# Nanobody mutations against a ribosome silencing factor

The target is the ribosome silencing factor from Planctomycetota.

Target sequence: MPTMQQVSEIVDKVRTRLKDAESDGVYLKVVDERLDDDWLYIVVAPTRPGVRASDHARLMSRVERELRQQGDDKVLLVPAIED

Starting nanobody, numbered sequentially along the chain: QVQLVESGGGSVQAGGSLRLSCAASGYSVSRFLTAWFRQAPGKGDERVAVIDPILGSTNYADSVKGRFTISQDNAKNTVYLQMNSLKPEDTALYYCASIRYGSDGSLNINWGQGTQVTVSS

A model of the two together, with the target as the first chain:
């Protein structure tokens, strides 16, 4: 089970990668995170209107892949769902 | 009450195919992200595939990309994992989970019980 420090470090990696993607015109942020049964769920939402769903999904997939390549392989990014 | 029931597991020879089902009740699969996970001895727990009906996307683990396909049937409220070109290393207990972060700020995660897939060489 990861420590709170390890969770915080993973979330910061996600924040950095989302911030870097703004240079490509994709505006997402972390809005929550939850550790459940050794899986870390990181919730991501647009910071602006007009973020395309395909860009949202593609960036989330890329970040997950990059985290896995660094050994953080129990992380899933989840979109915030609009009601 | 939310429930997920997996089915379609079994034994198959390498190179064969299986289709797993994740039948959902108590919610609409069109409103939740659904993920398939697998657990095999010595390999750890792995997220295999995700379908996100909100973003209209799918995502696969590198180990299964090109061989597995996740899909859903909203009328049957069921998510499928079509597994082709199966290998002995695909042997695992496969679980589905439903995931939704609601507008109330709650993260809802529900797990099924799992279905065993065994691929013999």
């Amino acid at each position: 089970m990861p420590t709170m420090q390890q969770v915080s470090e993973i979330v910061d990696k996600v924040r950095t990668r989302l911030k870097d993607a703004e240079s490509d015109g994709v505006y997402l942020k972390v809005v929550d995170e939850r550790l459940d049964d050794d899986w870390l769920y990181i919730v991501v939402a647009p910071t602006r209107p007009g973020v395309r769903a395909s860009d949202h999904a593609r960036l989330m997939s890329r970040v997950e892949r990059e985290l896995r390549q660094q050994g953080d392989d129990k992380v899933l990014l989840v979109p915030a769902i609009e009601d | 009450q939310v429930q997920l029931v997996e089915s379609g597991g079994g034994s198959v020879q390498a190179g064969g195919s299986l289709r797993l089902s994740c039948a959902a009740s108590g919610y609409s699969v069109s409103r939740f992200l659904t993920a398939w996970f697998r657990q095999a001895p010595g390999k750890g727990d792995e997220r295999v595939a995700v379908i996100d009906p909100i973003l209209g996307s799918t995502n696969y683990a590198d180990s299964v990309k090109g061989r597995f396909t996740i899909s859903q049937d909203n009328a049957k409220n069921t998510v499928y994992l079509q597994m082709n070109s199966l290998k002995p290393e695909d042997t695992a207990l496969y679980y589905c989970a439903s995931i939704r972060y609601g507008s109330d700020g709650s993260l809802n995660i529900n797990w099924g019980q799992g279905t065993q897939v065994t691929v013999s060489s």

All structures and binding outcomes here come from prediction rather than experiment.

## Trial 1: F32Y and D52Y

Q: Binder F32 in CDR1 has no lasting contact, and D52 in CDR2 grazes target P79. What do F32Y and D52Y predict for target engagement?

A: Probably weaker engagement, so the starting design remains the parent, the best so far. Y32 stays free. Y52 meets target M60, but binder L55 loses target H56, M60 and P79, perhaps a poor exchange.

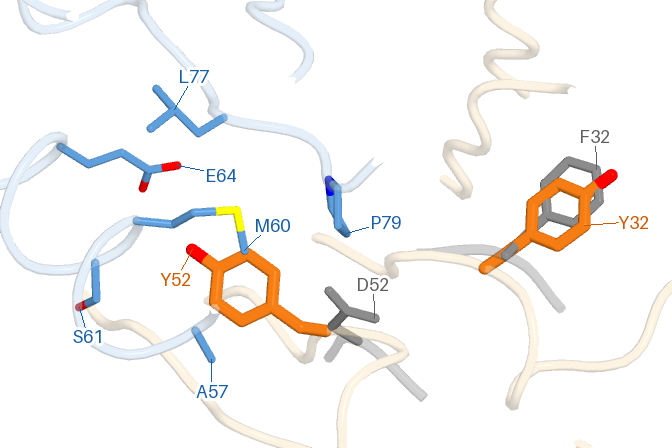
D52Y and F32Y, old side chains gray and new ones orange, with target M60, E64 and P79 in blue. Only one of the repeated predictions is pictured each time, with dashes for its possible hydrogen bonds; the text goes by what most predictions agree on, which may be fewer bonds.

## Trial 2: D52Y and D104S

Q: Binder D52 skims target P79, while D104 in CDR3 has no regular partner. What happens to binding with D52Y and D104S?

A: Predicted binding gets much weaker. Y52 contacts target M60 and hydrogen-bonds to target E64, but packing on target W39, H56 and I81 is reduced, suggesting a shifted fit.

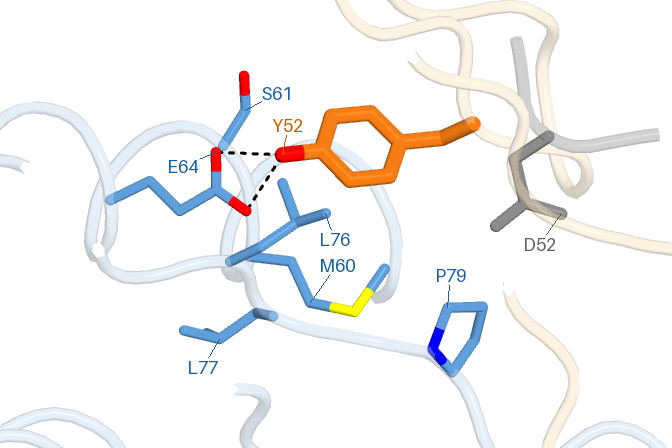
D52Y beside target M60, E64 and P79.

## Trial 3: L55F and R100K

Q: Binder L55 in CDR2 nestles among target A53, H56, A57, M60 and P79. R100 in CDR3 touches target I81 and pairs with D83. Do L55F and R100K weaken or strengthen association?

A: They greatly weaken it in the model. K100 keeps the salt bridge but loses target I81, and F55 loses target M60. A rigid ring may fit this largely helical patch less well than leucine.

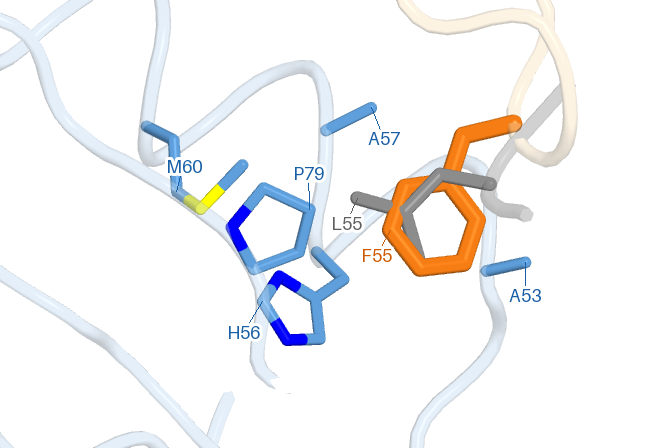
L55F among target A53, H56, A57, M60 and P79.

## Trial 4: Y101A and G102V

Q: In CDR3, Y101 contacts target D32, V43 and A80 and hydrogen-bonds to D32, while binder G102 brushes target I81. Is the Y101A, G102V variant a poorer binder than the parent?

A: No, it is predicted to be about equivalent, and the parent stays. A101 retains target V43 and a backbone hydrogen bond to target I81. New contacts, including V102 against target D83, may offset the missing ring.

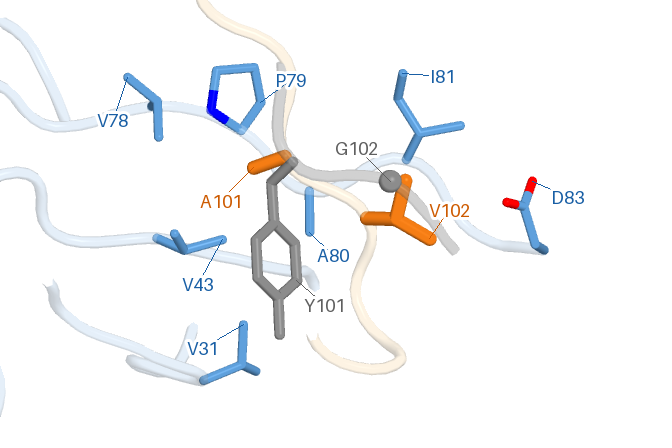
Y101A and G102V with target V43, I81 and D83.

## Trial 5: L107F and I109E

Q: In CDR3, L107 lies against target R34 and Y41, and I109 against target D36 and Y41. What consequence do L107F and I109E have for engagement?

A: Probably far weaker engagement. F107 keeps its partners. E109 hydrogen-bonds to target Y41 but brings a negative charge near target D36, a likely source of repulsion.

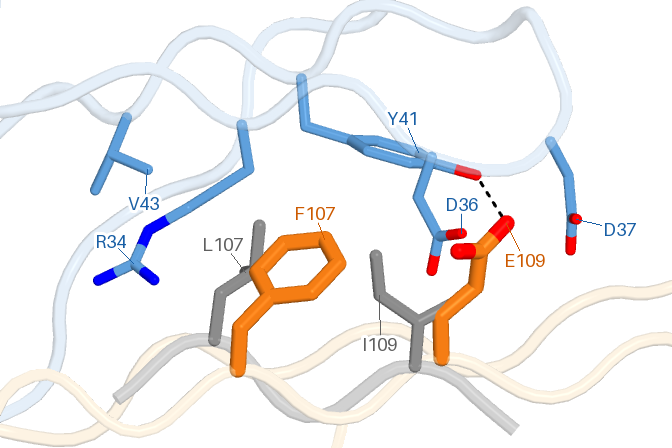
L107F and I109E with target R34, D36 and Y41.

## Trial 6: N59S and Y101M

Q: Binder N59 in CDR2 hydrogen-bonds to target S61 and E64, and Y101 to target D32. What happens to binding with N59S and Y101M?

A: It is expected to get much weaker. No reliable pose emerges, so lost hydrogen bonding is only a guess at the cause.

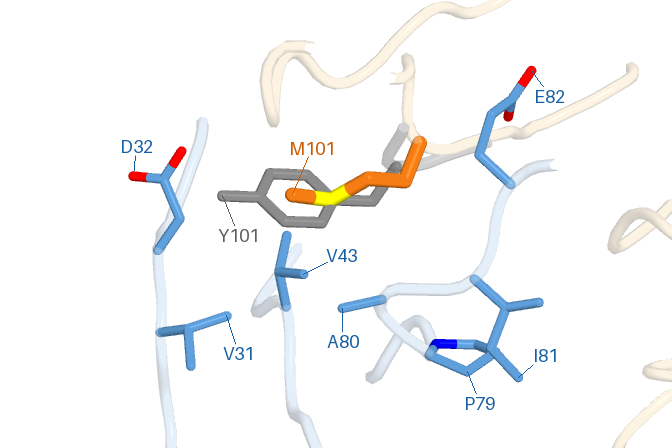
Y101M with target D32, V43 and A80.

## Trial 7: D52Y and I54S

Q: In CDR2, D52 grazes target P79 and I54 rests on target I81. Do D52Y and I54S weaken or strengthen association?

A: They strengthen predicted association, and this variant becomes the parent. Y52 covers target M60 and P79, S54 still reaches target I81, and binder L33 gains target V78. Unlike in the earlier D52Y pairings, binder L55 keeps its contacts, so the smaller serine may give the tyrosine room to settle.

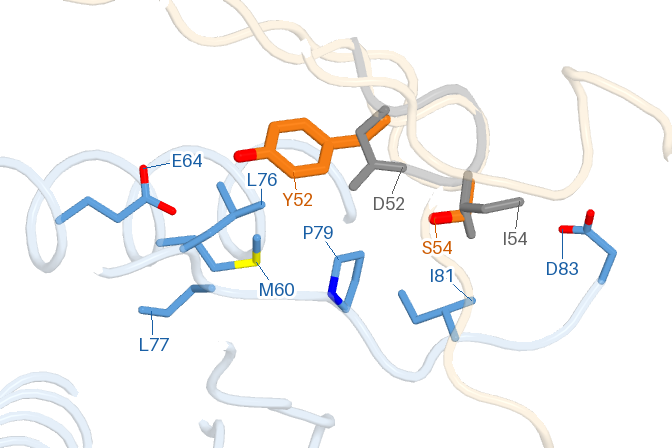
D52Y and I54S with target M60, P79 and I81.

## Trial 8: R31K and L33Y

Q: In CDR1, R31 skims target D83 and L33 sits on target V78. Is the R31K, L33Y variant a poorer binder than the parent?

A: Yes, a far poorer one by prediction. K31 has no stable partner, Y33 moves to target P79, and binder L55 loses target M60. The larger ring may displace its neighbors.

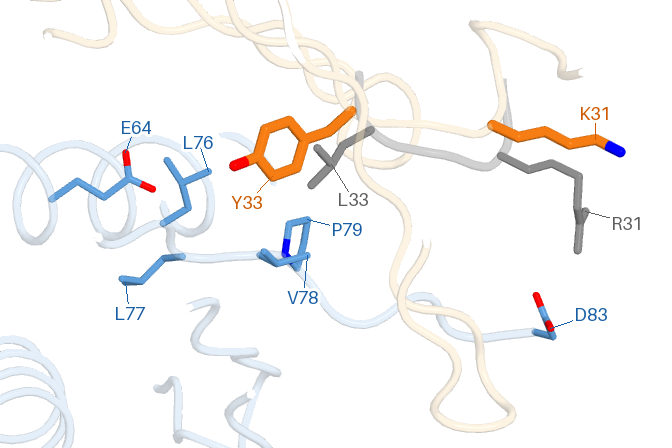
L33Y and R31K with target V78, P79 and D83.

## Trial 9: Y52N and R100H

Q: Binder Y52 covers target M60 and P79, while R100 now only brushes target E82 and D83. How should Y52N and R100H affect engagement?

A: Engagement probably weakens. N52 keeps target P79 but loses M60, and H100 grazes target I81. Reduced nonpolar packing may contribute, although neither mutation is tested alone.

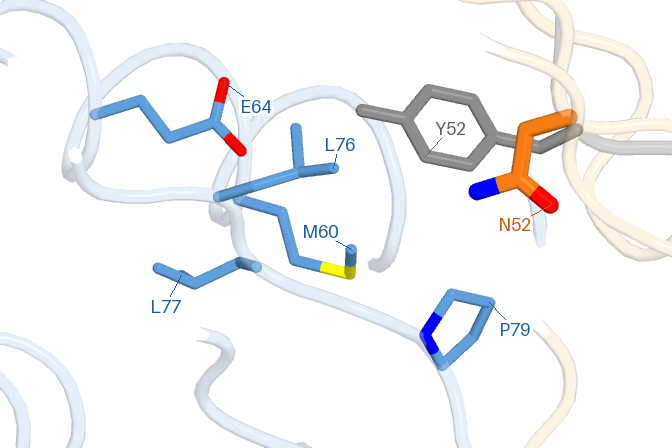
Y52N near target M60 and P79.

## Trial 10: Y101V and S103P

Q: Binder Y101 contacts target D32, V43 and A80, and nearby S103 just reaches target E82. What happens to binding with Y101V and S103P?

A: Modelled binding gets much weaker. V101 retains only target V43, and P103 has no steady partner. Proline may also restrict the shape of CDR3.

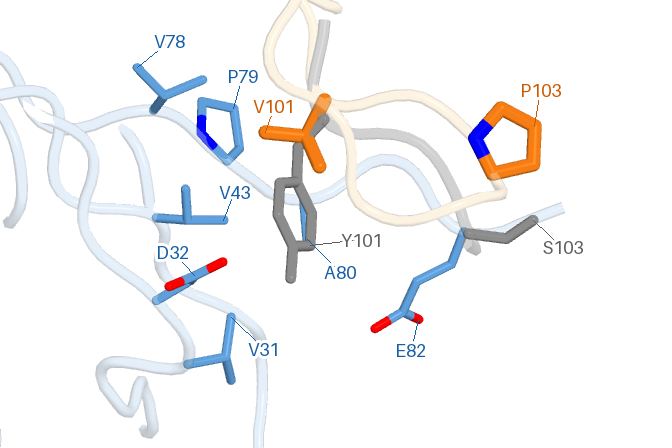
Y101V and S103P with target D32, V43 and E82.

## Trial 11: I99M and L107E

Q: In CDR3, I99 rests on target Y41 and V78, and L107 on target R34 and Y41. Do I99M and L107E weaken or strengthen association?

A: They sharply weaken it in the prediction, leaving no trustworthy pose. Glutamate may be a poor cover for the ring of target Y41, even with target R34 nearby.

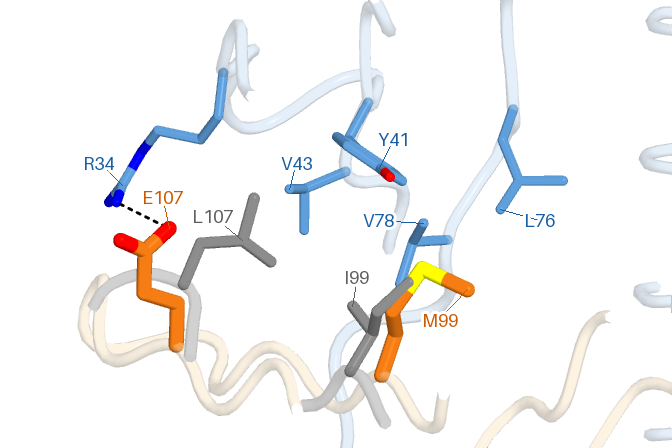
I99M and L107E with target R34, Y41 and V78.

## Trial 12: Y52K and L55Y

Q: Binder Y52 and L55 share target M60 and P79, and L55 also meets target A53, H56 and A57. Is the Y52K, L55Y variant a poorer binder than the parent?

A: Yes, it is computed to be much poorer. K52 keeps target M60, forms a salt bridge with E64 and hydrogen-bonds to the backbone of L77. Binder Y55 retains only target A53, and that lost packing may outweigh the polar gains.

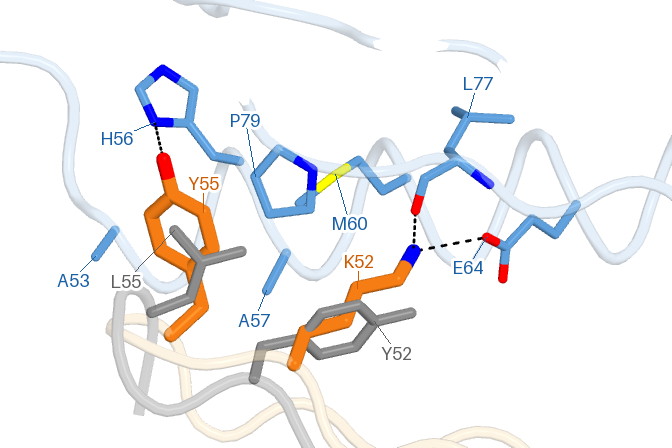
L55Y and Y52K with target A53, M60, E64 and L77.

## Trial 13: I99R and Y101V

Q: Binder I99 touches target Y41 and V78, and Y101 touches target D32, V43 and A80. What do I99R and Y101V predict for engagement?

A: Probably far weaker engagement. The pose is uncertain, but burying arginine against these nonpolar strand residues could be costly.

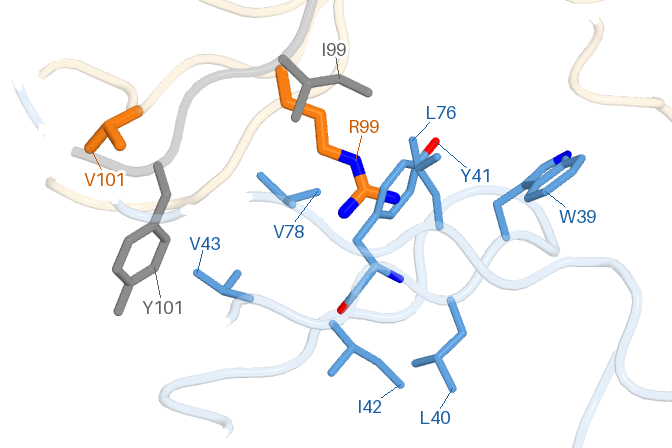
Y101V and I99R laid onto the parent's pose, with target Y41, V43 and V78.

## Trial 14: L55G and I109W

Q: Binder L55 fills the patch around target A57 and M60, while I109 contacts target D36 and Y41. What happens to binding with L55G and I109W?

A: Predicted binding falls steeply. W109 packs against and hydrogen-bonds to target Y41, but G55 merely grazes target S54. Lacking a side chain, glycine likely leaves the patch unfilled.

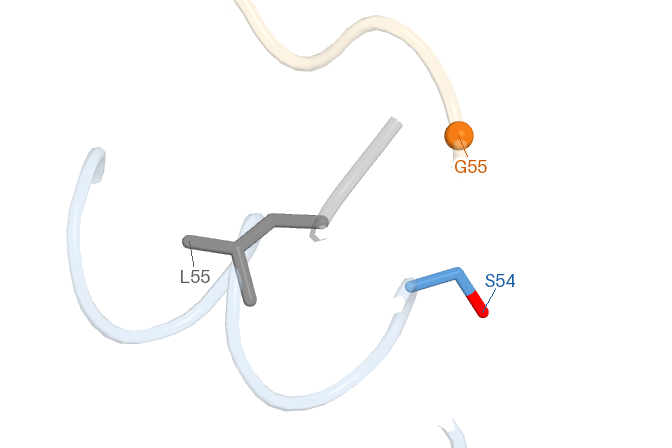
L55G near target S54, with the old binder laid onto the new pose.

## Trial 15: R31S and Y52V

Q: Binder R31 brushes target D83, and Y52 covers target M60 and P79. Do R31S and Y52V weaken or strengthen association?

A: They do neither appreciably in the model, so the parent stays. S31 skims target I81, and V52 keeps target P79 without M60. A smaller nonpolar residue may suffice at 52, unless R31S masks a loss.

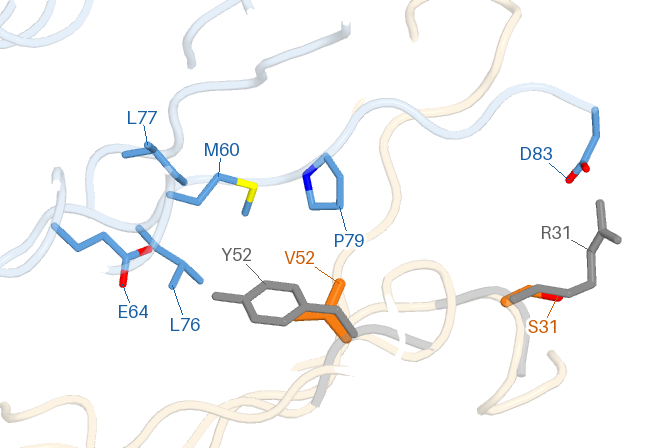
Y52V and R31S with target M60, P79 and D83.

## Trial 16: Y101K and S103T

Q: Binder Y101 lies on target D32, V43 and A80, and S103 grazes target E82. Is the Y101K, S103T variant a poorer binder than the parent?

A: Yes, it is expected to be far poorer. Lysine could in principle pair with target D32, but there is no dependable pose to explain the result.

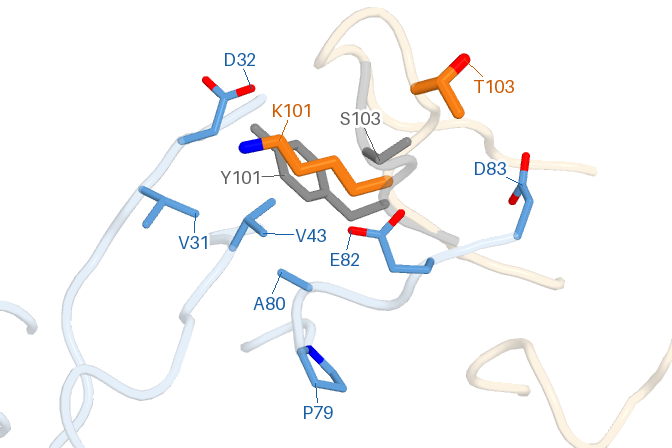
Y101K and S103T with target D32, V43 and E82.

## Trial 17: S57L and Y101F

Q: Binder S57 in CDR2 just reaches target A57, and Y101 hydrogen-bonds to target D32. What consequence do S57L and Y101F have for engagement?

A: Probably much weaker engagement. L57 packs against target A57, and F101 against target V31, D32, V43 and A80. The hydrogen bond to target D32 disappears, as does binder N59's to target E64. Trial 4 tolerates losing the former, so that loss alone may not explain the drop.

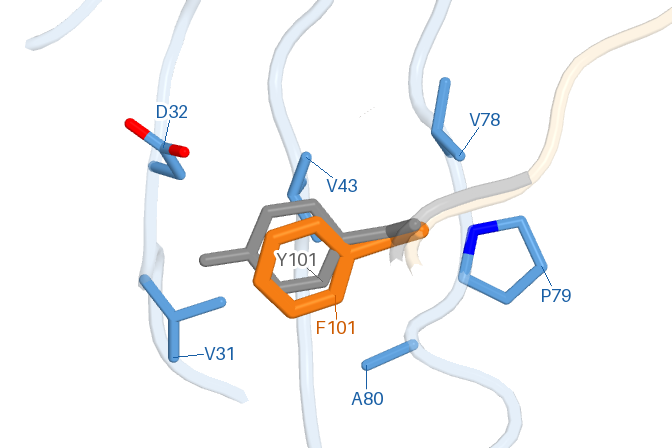
Y101F among target V31, D32, V43 and A80.

## Trial 18: D104S and N108T

Q: Neither D104 nor N108 in CDR3 contacts the target consistently. What happens to binding with D104S and N108T?

A: Predicted binding improves, and this variant becomes the parent. Neither new side chain finds a partner, though binder W111 regains a hydrogen bond to target D36. Removing a negative charge from a loop facing acidic residues might help.

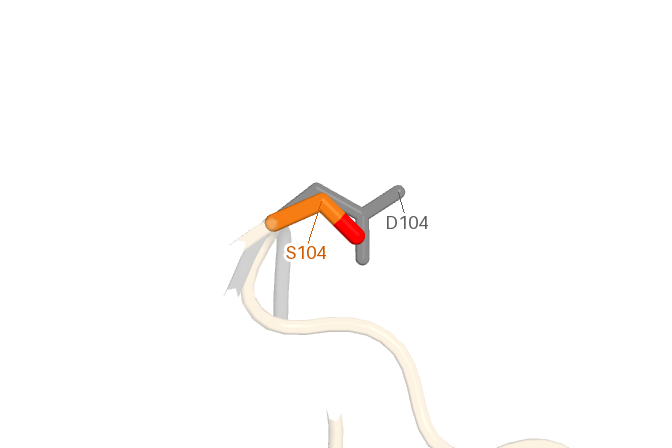
D104S, with no target residue close enough to draw.

## Trial 19: R31S and S106I

Q: Binder R31 now grazes target I81, and S106 in CDR3 has no lasting contact. Do R31S and S106I weaken or strengthen association?

A: They strengthen it in the model, and both are kept. Neither new residue holds on to the target, so the contacts do not explain the gain.

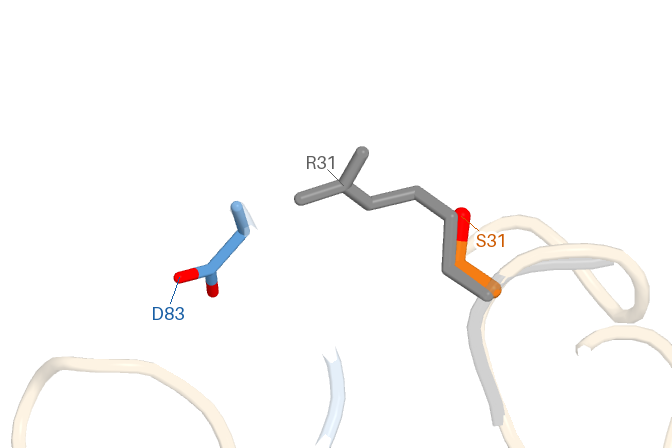
R31S with target D83.

## What the target asks of a binder

The best design carries R31S, D52Y, I54S, D104S, S106I and N108T. It has a confidently modelled interface and is predicted to bind far better than the start.

Final sequence: QVQLVESGGGSVQAGGSLRLSCAASGYSVSSFLTAWFRQAPGKGDERVAVIYPSLGSTNYADSVKGRFTISQDNAKNTVYLQMNSLKPEDTALYYCASIRYGSSGILTINWGQGTQVTVSS

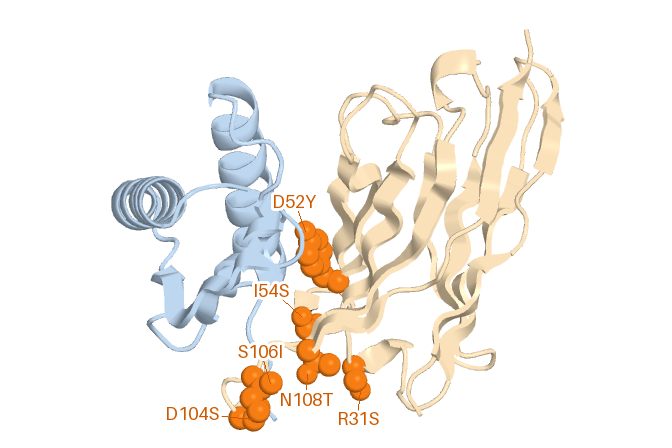
The final complex, with the target pale blue, the binder pale orange and the changed side chains as orange spheres.

Because mutations come in pairs, preferences at single positions are inferences. The predictions favor leucine at binder 55 and a hydrophobic side chain at 52, best as tyrosine alongside S54, over the patch around target M60 and P79. They also favor aliphatic binder L33, I99, L107 and I109 over the strands bearing target Y41 and V78. Tyrosine is the safest choice at 101, where only alanine paired with G102V holds level.

Around this core, binder N59 hydrogen-bonds to target S61 and E64, and binder R100 and S103 hold target D83. Framework F37, D45 and R47 contact target W39 but are untested.

The predictions disfavor rings or glycine at binder 55, tyrosine at 33, and charges at 99, 101, 107 or 109. They favor preserving the core while varying peripheral positions such as 31, 104, 106 and 108.